User: The target is stage V sporulation protein G from Aquificota, and the starting binder is an antibody Fv made of a VH and a VL.
Target sequence: MERVKILKFYPFEVPYRRGGLLAYFDIILYGEILIRNVKLIRNVYGGLFVAMPSIQVGDKNVDIVEILSRDLMEEIRRKIVDFYKEKIEELKNEESA
Starting sequences: VH: EVQLQESGPGLVKPSQSLSLTCTVTGYSSTGPQRWNWLRQLPGNKLEWMGYIVLKGRTNYNPSLKRRISITRDTSKNQFFLQLNSVTTEDTATYYCARTIYDDDIISAYWGQGTSVTVSS VL: DIQMTQTTSSLSASLGDRVTISCRASQDIFEYVNWYQQKPDGTVKLLIYYADGLRSGVPSRFSGSGSGTDYSLTISNLDQDDIATYFCQQLLQPVKTFGGGTKLEIK

The two are predicted to dock like this:
């Protein structure tokens, strides 16, 4: 049984942006923990990274979920990024010649 | 240079269908793009009607569902709007527009617009 | 649907002025907003994409800014050619919605 599952994908309508927030995900860990609004962010060089849900405290965003295991966090990131890349490639194919 | 031109009848009777053609010239882009229909209603109200993508998937404004159809003719670089069962509330200036996505850059090219009056 | 509100429907300014046109979204749109110029003859051009990206060929005196629900288009050194109606549009949801437009006049 996989310890990370994507429950729901919330893409934005125009998904070709190079930088900024690209999508939200809801994920399930160990079949036991549902984490909503996990963010997928693209930097200006096209790199994709994943951020946990956060709240704004003063001038700073503070994560309200922290994944303490680097191995688990990397598994979450890889699953989200791979899923997103597949969906965007499908969209590009539909919208291109 | 990319150009879009709307064509079709300027007067349509209520309960009939409105049919417009958009002819696209001067382009060679093969990347992601959407071919849109829009209209401007009285009072400067811009309304997006829908789009078609190059491989035929459509996305329509729910307010026009069941009345709207967008199709394209790949052999002539044309795409078409059909709006069924029109009323006087469909009187507007109609635009076609082409949005092109190239990495983080959006290009958009609009036709000149064509006035359509729905009247007995 | 996300509503886009431009509360100022008409704005009058002098040549050389700096003007700011505002647009408010009914929810956070994460800078997923375009700005368009519609000339009196009906011609429409994209000016700004993704809140602050300047379209190629648009003079640098046009700029976009904002975050969250509040977005702005700024025109510096106002020129006679800037007489137009300006619309914002959200890019976040499948149903594309526009602001009601802000008509700019030169006095």
The structures and the verdicts on binding here are all computed, with no experiment behind them. Residues are numbered sequentially along each chain. Take the variant that joins three mutations: Q33H in VH CDR-H1, Y101A in VH CDR-H3 and L92Q in VL CDR-L3. How does it fare?

Advisor: Q33H + Y101A + L92Q is far inferior to the parent sequence by the score. In the parent, the backbone of VH Gln33 hydrogen-bonds with the backbone of target Glu95, VH Tyr101 packs against target Val14 and Tyr16, and VL Leu92 packs on target Phe12 while its backbone pairs with that of target Glu13. The variant has no reliable predicted pose, so its own contacts can't be read. Losing an aromatic and a greasy side chain from nonpolar contacts probably hurts, but the three effects can't be separated. The parent sequence stays.

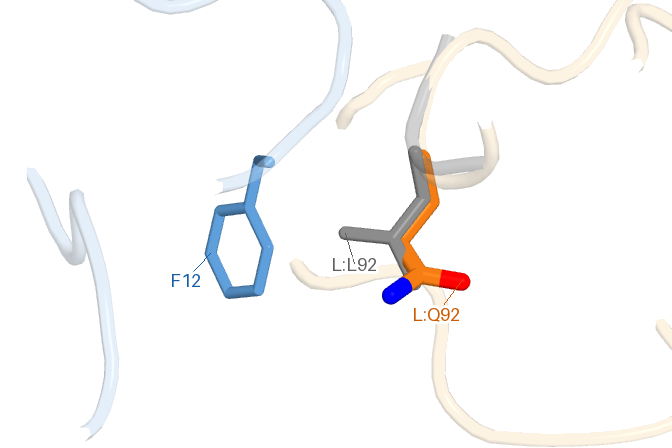
VL L92Q laid onto the parent pose, with the old side chain in gray, the new one in orange and target Phe12 in blue. Here and below, any dashes link polar atoms that lie close in one sampled model; some don't hold up in repeat predictions, and the text doesn't count them.

User: What does L54F in VH CDR-H2 do on its own?

Advisor: Predicted affinity is essentially unchanged with L54F. VH Leu54 lies against target Glu95, Ser96 and Ala97, near the target's C-terminus, and Phe54 covers the same three residues. Elsewhere, the side chain of VH Asp104 loses its hydrogen bond to the backbone of target Arg18. The likely reading is that one nonpolar side chain does the job of another here. The mutation isn't carried forward.

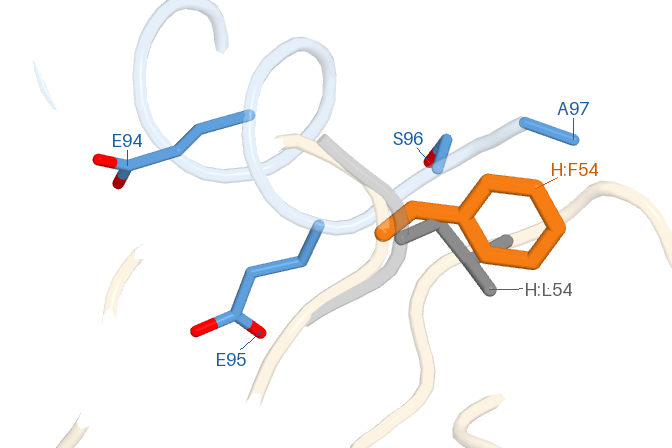
VH L54F beside target Glu94, Glu95, Ser96 and Ala97.

User: And Y101M in VH with Y32L in CDR-L1 and Y50E in CDR-L2 of VL?

Advisor: Predicted binding is weaker for Y101M + Y32L + Y50E. VH Met101 gives up Val14 and Tyr16 of the target and only grazes Glu95. VL Leu32 still packs on target Phe12 and Arg17, but the hydrogen bond from the Tyr32 side chain to the backbone of Leu21 is gone. VL Tyr50 packed on Val14 and Arg17 and hydrogen-bonded to the backbone of Arg17; Glu50 instead forms a salt bridge with target Arg18, and its backbone hydrogen-bonds there too. That new charge pair apparently doesn't make up for what the three tyrosines supplied, though no single swap can be blamed. The parent sequence is unchanged.

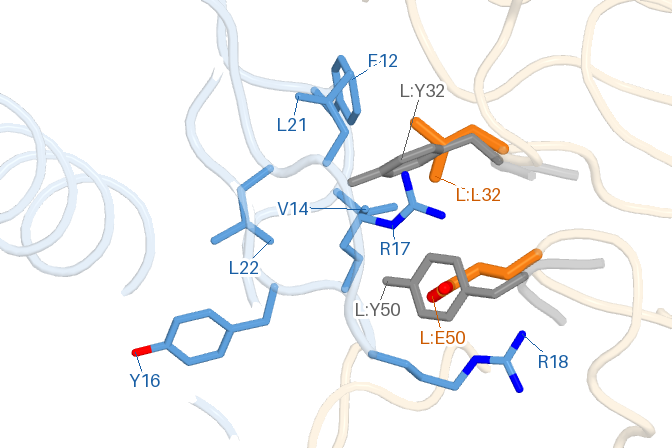
VH Y101M's partners in this variant, VL Y32L and Y50E, near target Phe12, Val14, Arg17, Arg18 and Leu21.

User: Within VL CDR-L3, what about L91H + P94Y + K96Y?

Advisor: By the score, L91H + P94Y + K96Y is inferior to the parent sequence. His91 still packs on target Val14, and Tyr94 still packs on target Glu13, as Pro94 did. Lys96 both packed on Glu13 and formed a salt bridge with it; Tyr96 keeps only the packing. VL Tyr50 also loses its packing on Val14. Polar His91 may suit nonpolar Val14 less well than leucine does, but the variant can't apportion the loss. None of the three is kept.

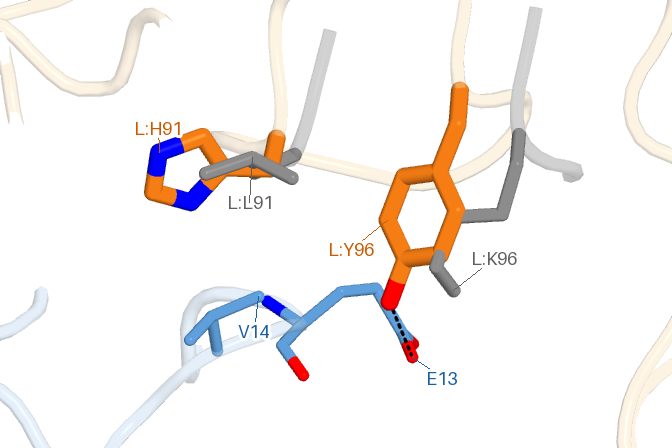
VL L91H and K96Y near target Glu13 and Val14.

User: Does K96Y in VL behave any differently alone?

Advisor: K96Y alone also has lower predicted affinity than the parent sequence. Tyr96 trades the lysine's salt bridge and packing for a hydrogen bond to the same residue, target Glu13. Its neighbors shift too: VL Leu91 no longer packs on target Val14, and the backbone of VL Leu92 loses its hydrogen bond with that of Glu13. The disturbed neighbors may matter as much as the lost charge pair. Lys96 remains in the parent.

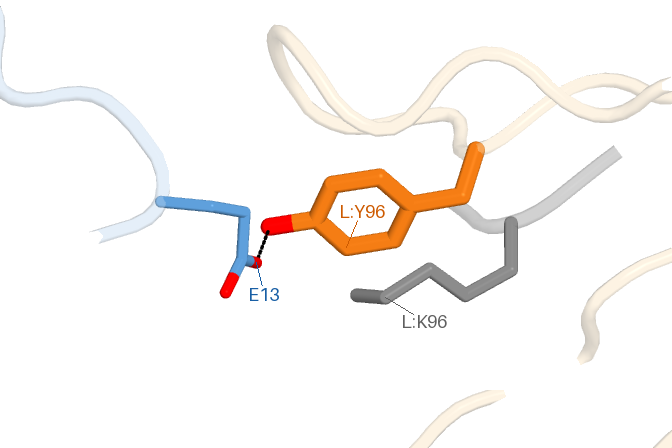
VL K96Y next to target Glu13.

User: What happens with S28P in CDR-H1 and S107T in CDR-H3 of VH, plus P94M in VL?

Advisor: S28P + S107T + P94M leaves predicted binding about where it was. VH positions 28 and 107 have no steady contact with the target before or after. VL Met94 packs on target Glu13 just as Pro94 does, and VH Lys55 gains a hydrogen bond to target Asn93. Little changes at the interface, which fits the flat result. The parent sequence is kept as it was.

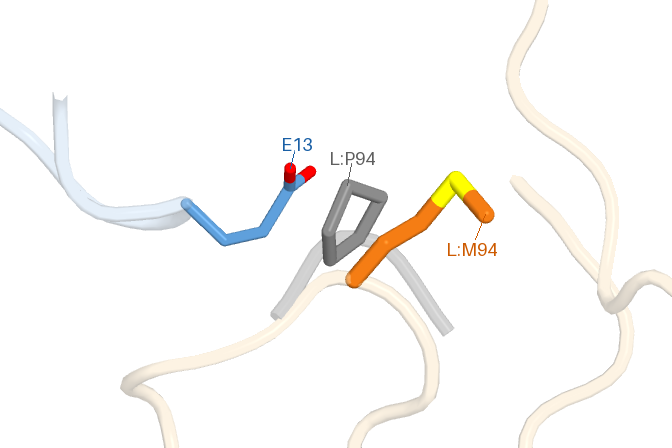
VL P94M facing target Glu13.

User: At that same VL position, what about P94L by itself?

Advisor: P94L is superior by the score, and it becomes part of the parent sequence. Leu94 packs on target Glu13, as Pro94 did, so the direct contact looks the same. The visible gain is nearby, where VL Glu31 in CDR-L1 now forms a salt bridge with target Arg17. That pairing of opposite charges may contribute, though the contacts don't show how position 94 brings it about.

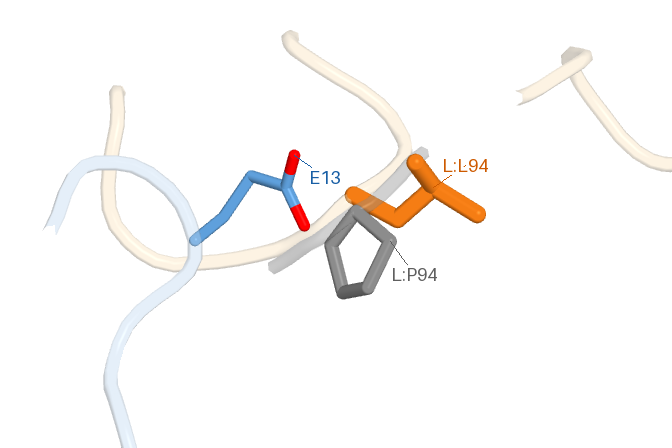
VL P94L facing target Glu13.

User: With Leu94 in the parent, how does VH L54F combined with VL Q93I and K96Y do?

Advisor: Predicted binding is weaker with L54F + Q93I + K96Y. VH Phe54 packs on target Ser96 and Ala97 as Leu54 does, and also reaches Glu95. VL position 93 only skims target Glu13 with either residue. Tyr96 packs on Glu13 and hydrogen-bonds to it, but the lysine's salt bridge is gone. VL Tyr50 loses its packing on Val14, and the backbone of VL Leu91 loses its hydrogen bond with Val14's backbone. Weaker contact with Val14 is a plausible cause, shared among three mutations. The parent sequence stands.

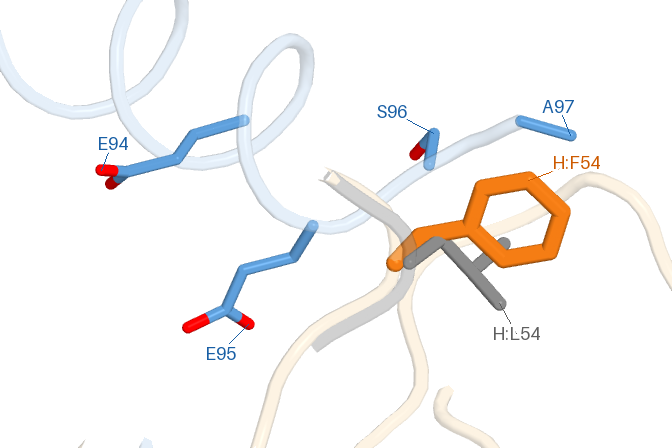
VH L54F beside target Glu94, Glu95, Ser96 and Ala97.

User: What does Y101N do, as a single VH mutation?

Advisor: Y101N is far inferior by the score. VH Tyr101 packs on target Val14 and Tyr16, and with asparagine there the prediction settles on no dependable pose. This is a single mutation, so the drop belongs to position 101. Asparagine is smaller, polar and not aromatic, and probably can't replace tyrosine's broad contact. Tyr101 stays.

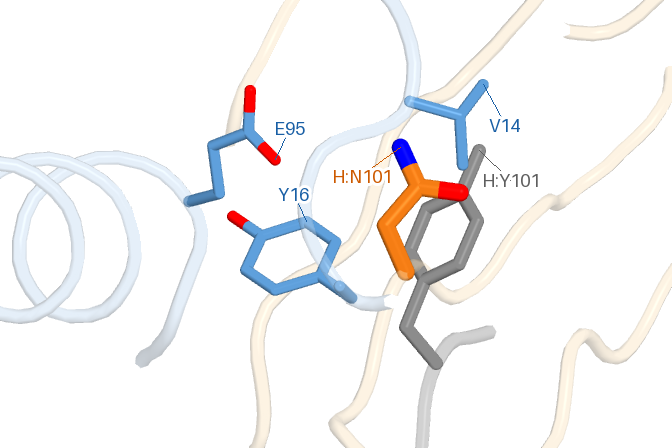
VH Y101N laid onto the parent pose, near target Val14, Tyr16 and Glu95.

User: And L54F in VH with R55E and K96Y in VL?

Advisor: L54F + R55E + K96Y comes out with decreased predicted affinity. VH Phe54 keeps Leu54's packing on target Ser96 and Ala97, and VL position 55, in CDR-L2, has no steady target contact either way. Tyr96 again holds target Glu13 by packing and a hydrogen bond, without the salt bridge. Two hydrogen bonds also vanish: the VL Tyr50 side chain's to the backbone of Arg17, and the backbone pairing of VL Leu91 with Val14. Those losses probably outweigh what Tyr96 keeps. Nothing is carried forward.

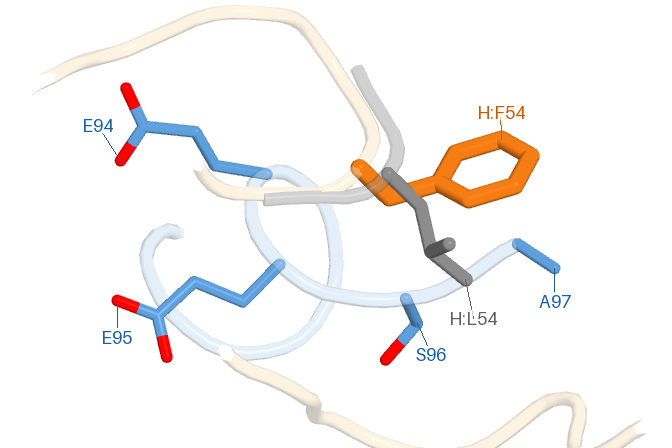
VH L54F beside target Glu94, Glu95, Ser96 and Ala97.

User: How about L54T in VH with L91I and L94H in VL?

Advisor: The parent sequence is superior to L54T + L91I + L94H by the score. VH Thr54 packs on target Glu95, Ser96 and Ala97 and adds a side-chain hydrogen bond to the backbone of Glu95. VL Ile91 still packs on Val14 but loses the backbone pairing with it, and VL His94 hardly meets Glu13. In VH, Lys55 gains packing on Asn93, while Thr30 loses Ala97 and Arg57 loses its packing on Glu94. The weakened CDR-L3 contacts may be responsible, but the mutations aren't separated. The parent is unchanged.

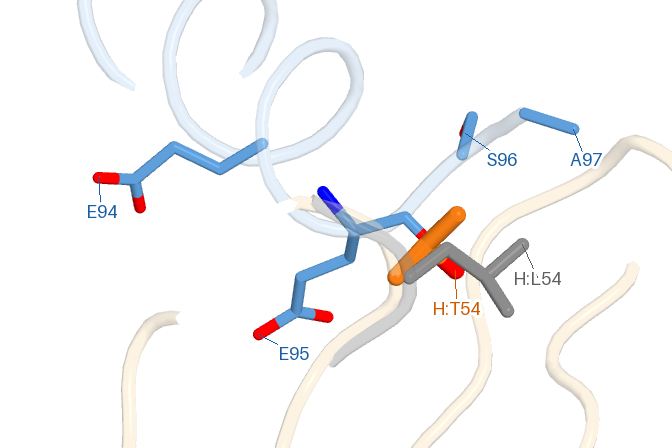
VH L54T beside target Glu94, Glu95, Ser96 and Ala97.

User: What of three VH mutations together, R34N, K55H and D104E?

Advisor: Predicted binding is much weaker for R34N + K55H + D104E, and no credible pose emerges. In the parent, VH Arg34 forms salt bridges with target Glu13 and Glu95, packs on Glu95 and hydrogen-bonds to the backbone of Glu13. VH Lys55 hydrogen-bonds to Asn93, side chain and backbone, and packs on Glu94, while VH Asp104 packs on Arg18. Asparagine carries no charge to offer the two glutamates, a likely part of the loss, though the others changed too. All three original residues stay.

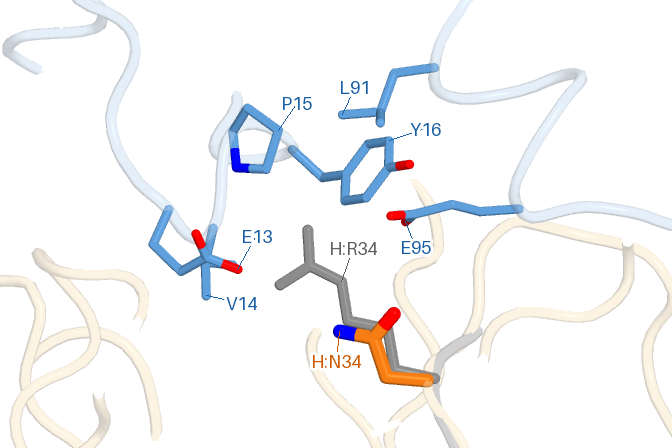
VH R34N laid onto the parent pose, near target Glu13, Val14, Tyr16 and Glu95.

User: And P32H in VH with F30A and Y50Q in VL?

Advisor: P32H + F30A + Y50Q is inferior by the score. VH Pro32 packs on target Tyr16 and Lys92; His32 leaves Tyr16 but touches Pro15, Leu91, Lys92 and Glu95. VL Ala30 keeps its backbone hydrogen bond to Arg17 but loses the packing of Phe30 on Leu21 and Tyr24. VL Gln50 barely meets Val14 and Arg17, where Tyr50 packed on both. Elsewhere, VH Thr30 loses its contacts with Ala97. The loss of two aromatic side chains in VL is a reasonable suspect, not an isolated one. The parent sequence holds.

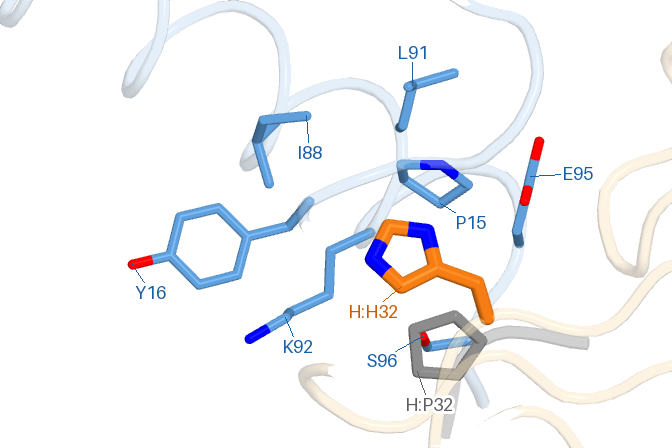
VH P32H near target Pro15, Tyr16, Leu91, Lys92 and Glu95.

User: Now three in VH: S28P, L54F and T99I, the last in CDR-H3.

Advisor: S28P + L54F + T99I increases predicted affinity, and all three join the parent sequence. The contacts don't explain why. Phe54 packs on target Ser96 and Ala97 as Leu54 did, and positions 28 and 99 have no steady target contact before or after. VH Lys55 gains packing on Asn93, yet VH Arg57 loses packing on Glu94, VH Asp103 loses Arg18 and VL Tyr50 loses Val14. Credit belongs to the set, not to any one member.

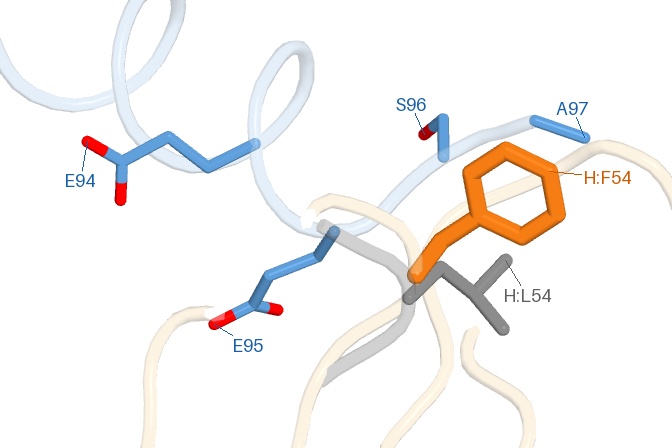
VH L54F beside target Glu94, Glu95, Ser96 and Ala97.

User: From that updated parent, what do G31A and S107T in VH do together with K96Y in VL?

Advisor: G31A + S107T + K96Y is superior by the score, so all three are carried forward. VH position 31 only brushes target Glu95 and Ser96, with glycine or alanine, and position 107 has no steady contact. VL Tyr96 packs on target Glu13, replacing the lysine's salt bridge. K96Y lowered the predicted affinity when tested alone in the starting sequence, so its effect may depend on its surroundings. The contacts don't reveal which mutation helps.

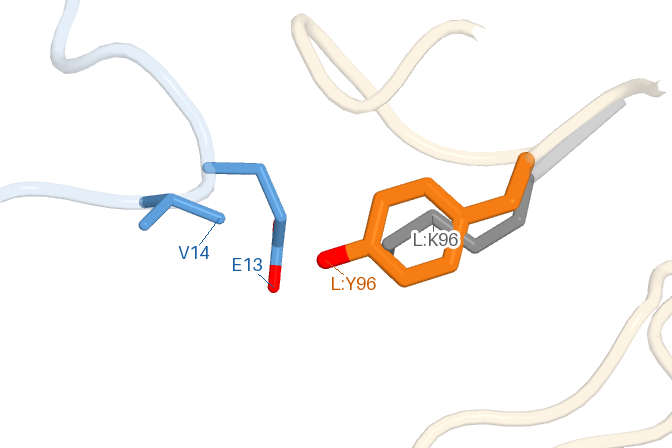
VL K96Y near target Glu13 and Val14.

User: What does Q33Y in VH do to this parent?

Advisor: With Q33Y, predicted affinity falls sharply. The backbone hydrogen bond between VH position 33 and target Glu95 is still there, so the listed contact doesn't account for the drop. Tyrosine is bulkier than glutamine and may fit poorly at this spot, but that is only a guess. Gln33 stays.

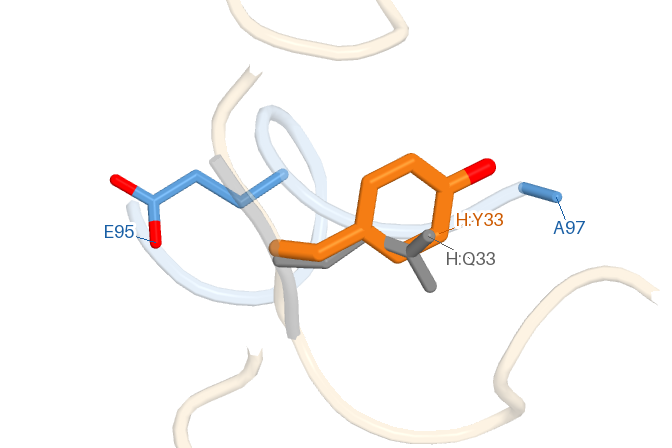
VH Q33Y near target Glu95 and Ala97.

User: And Y51R + D104N in VH with Y96N in VL?

Advisor: Y51R + D104N + Y96N is far inferior by the score, with no trustworthy pose. In the parent, the VH Tyr51 side chain hydrogen-bonds to target Glu13, VH Asp104 packs on target Arg18, and VL Tyr96 packs on Glu13. Asparagine at 104 removes a negative charge beside a positive arginine, which may hurt, but three contact residues change at once. The parent sequence is retained.

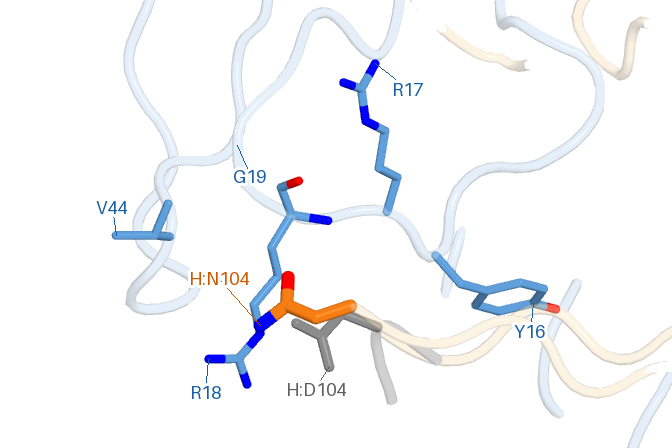
VH D104N laid onto the parent pose, near target Tyr16, Arg17 and Arg18.

User: What about A31L + R34N + F54L, all in VH?

Advisor: Predicted binding is far weaker for A31L + R34N + F54L, again without a dependable pose. Ala31 only grazes target Glu95 and Ser96, and Phe54 packs on Ser96 and Ala97. Arg34 does much more, with salt bridges to Glu13 and Glu95 and a hydrogen bond to the backbone of Glu13. Losing its positive charge is the likeliest problem, though this variant doesn't prove it. None of the three is adopted.

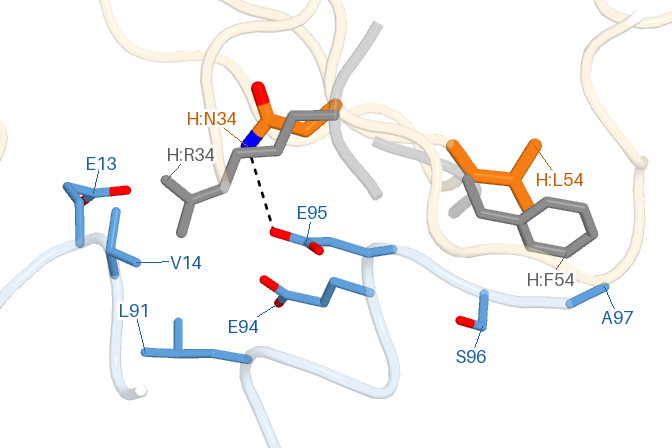
VH R34N and F54L near target Glu13, Glu95, Ser96 and Ala97.

User: Which sequence is the overall best, then?

Advisor: It is the parent sequence that came out of G31A + S107T + K96Y. Relative to the start, it carries S28P, G31A, L54F, T99I and S107T in VH, and P94L and K96Y in VL. Its predicted affinity is far higher than that of the starting design.
Best sequences: VH: EVQLQESGPGLVKPSQSLSLTCTVTGYPSTAPQRWNWLRQLPGNKLEWMGYIVFKGRTNYNPSLKRRISITRDTSKNQFFLQLNSVTTEDTATYYCARIIYDDDIITAYWGQGTSVTVSS VL: DIQMTQTTSSLSASLGDRVTISCRASQDIFEYVNWYQQKPDGTVKLLIYYADGLRSGVPSRFSGSGSGTDYSLTISNLDQDDIATYFCQQLLQLVYTFGGGTKLEIK

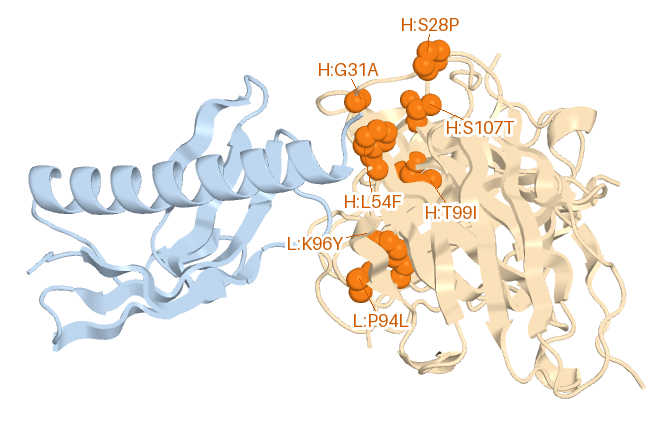
The whole predicted complex, with the target in pale blue, the binder in pale orange and the side chains that differ from the start as orange spheres.

User: What does this target want from a binder?

Advisor: The predictions favor matching charge with charge at the target's glutamates and arginines, and placing aromatic or greasy side chains between them. VH Tyr101, against Val14 and Tyr16, has the clearest case: asparagine alone is very costly, and the variants with alanine or methionine also lose. VH Arg34 faces Glu13 and Glu95, and both variants that replace it with asparagine fare far worse, though always in company. VH Asp104, by Arg18, looks best left acidic and unaltered, since even glutamate appears in a losing set.

VH Gln33 is best kept, as tyrosine alone is strongly disfavored. VH position 54, by Ser96 and Ala97, accepts leucine or phenylalanine. In VL, Phe30, Tyr32, Tyr50, Leu91 and Leu92 line Phe12, Val14, Arg17 and Leu21, and every variant that changes one of them loses, though never as a single mutation. Leucine is favored at VL position 94. VL position 96 depends on context: tyrosine loses alone in the starting sequence, yet belongs to the best design.

What to avoid, then, is small or polar replacements at the aromatic contacts, loss of charge at Arg34, and extra bulk at Gln33. The gains that came with VH positions 28, 31, 99 and 107 are real only as sets in the predictions, and the contacts leave them unexplained.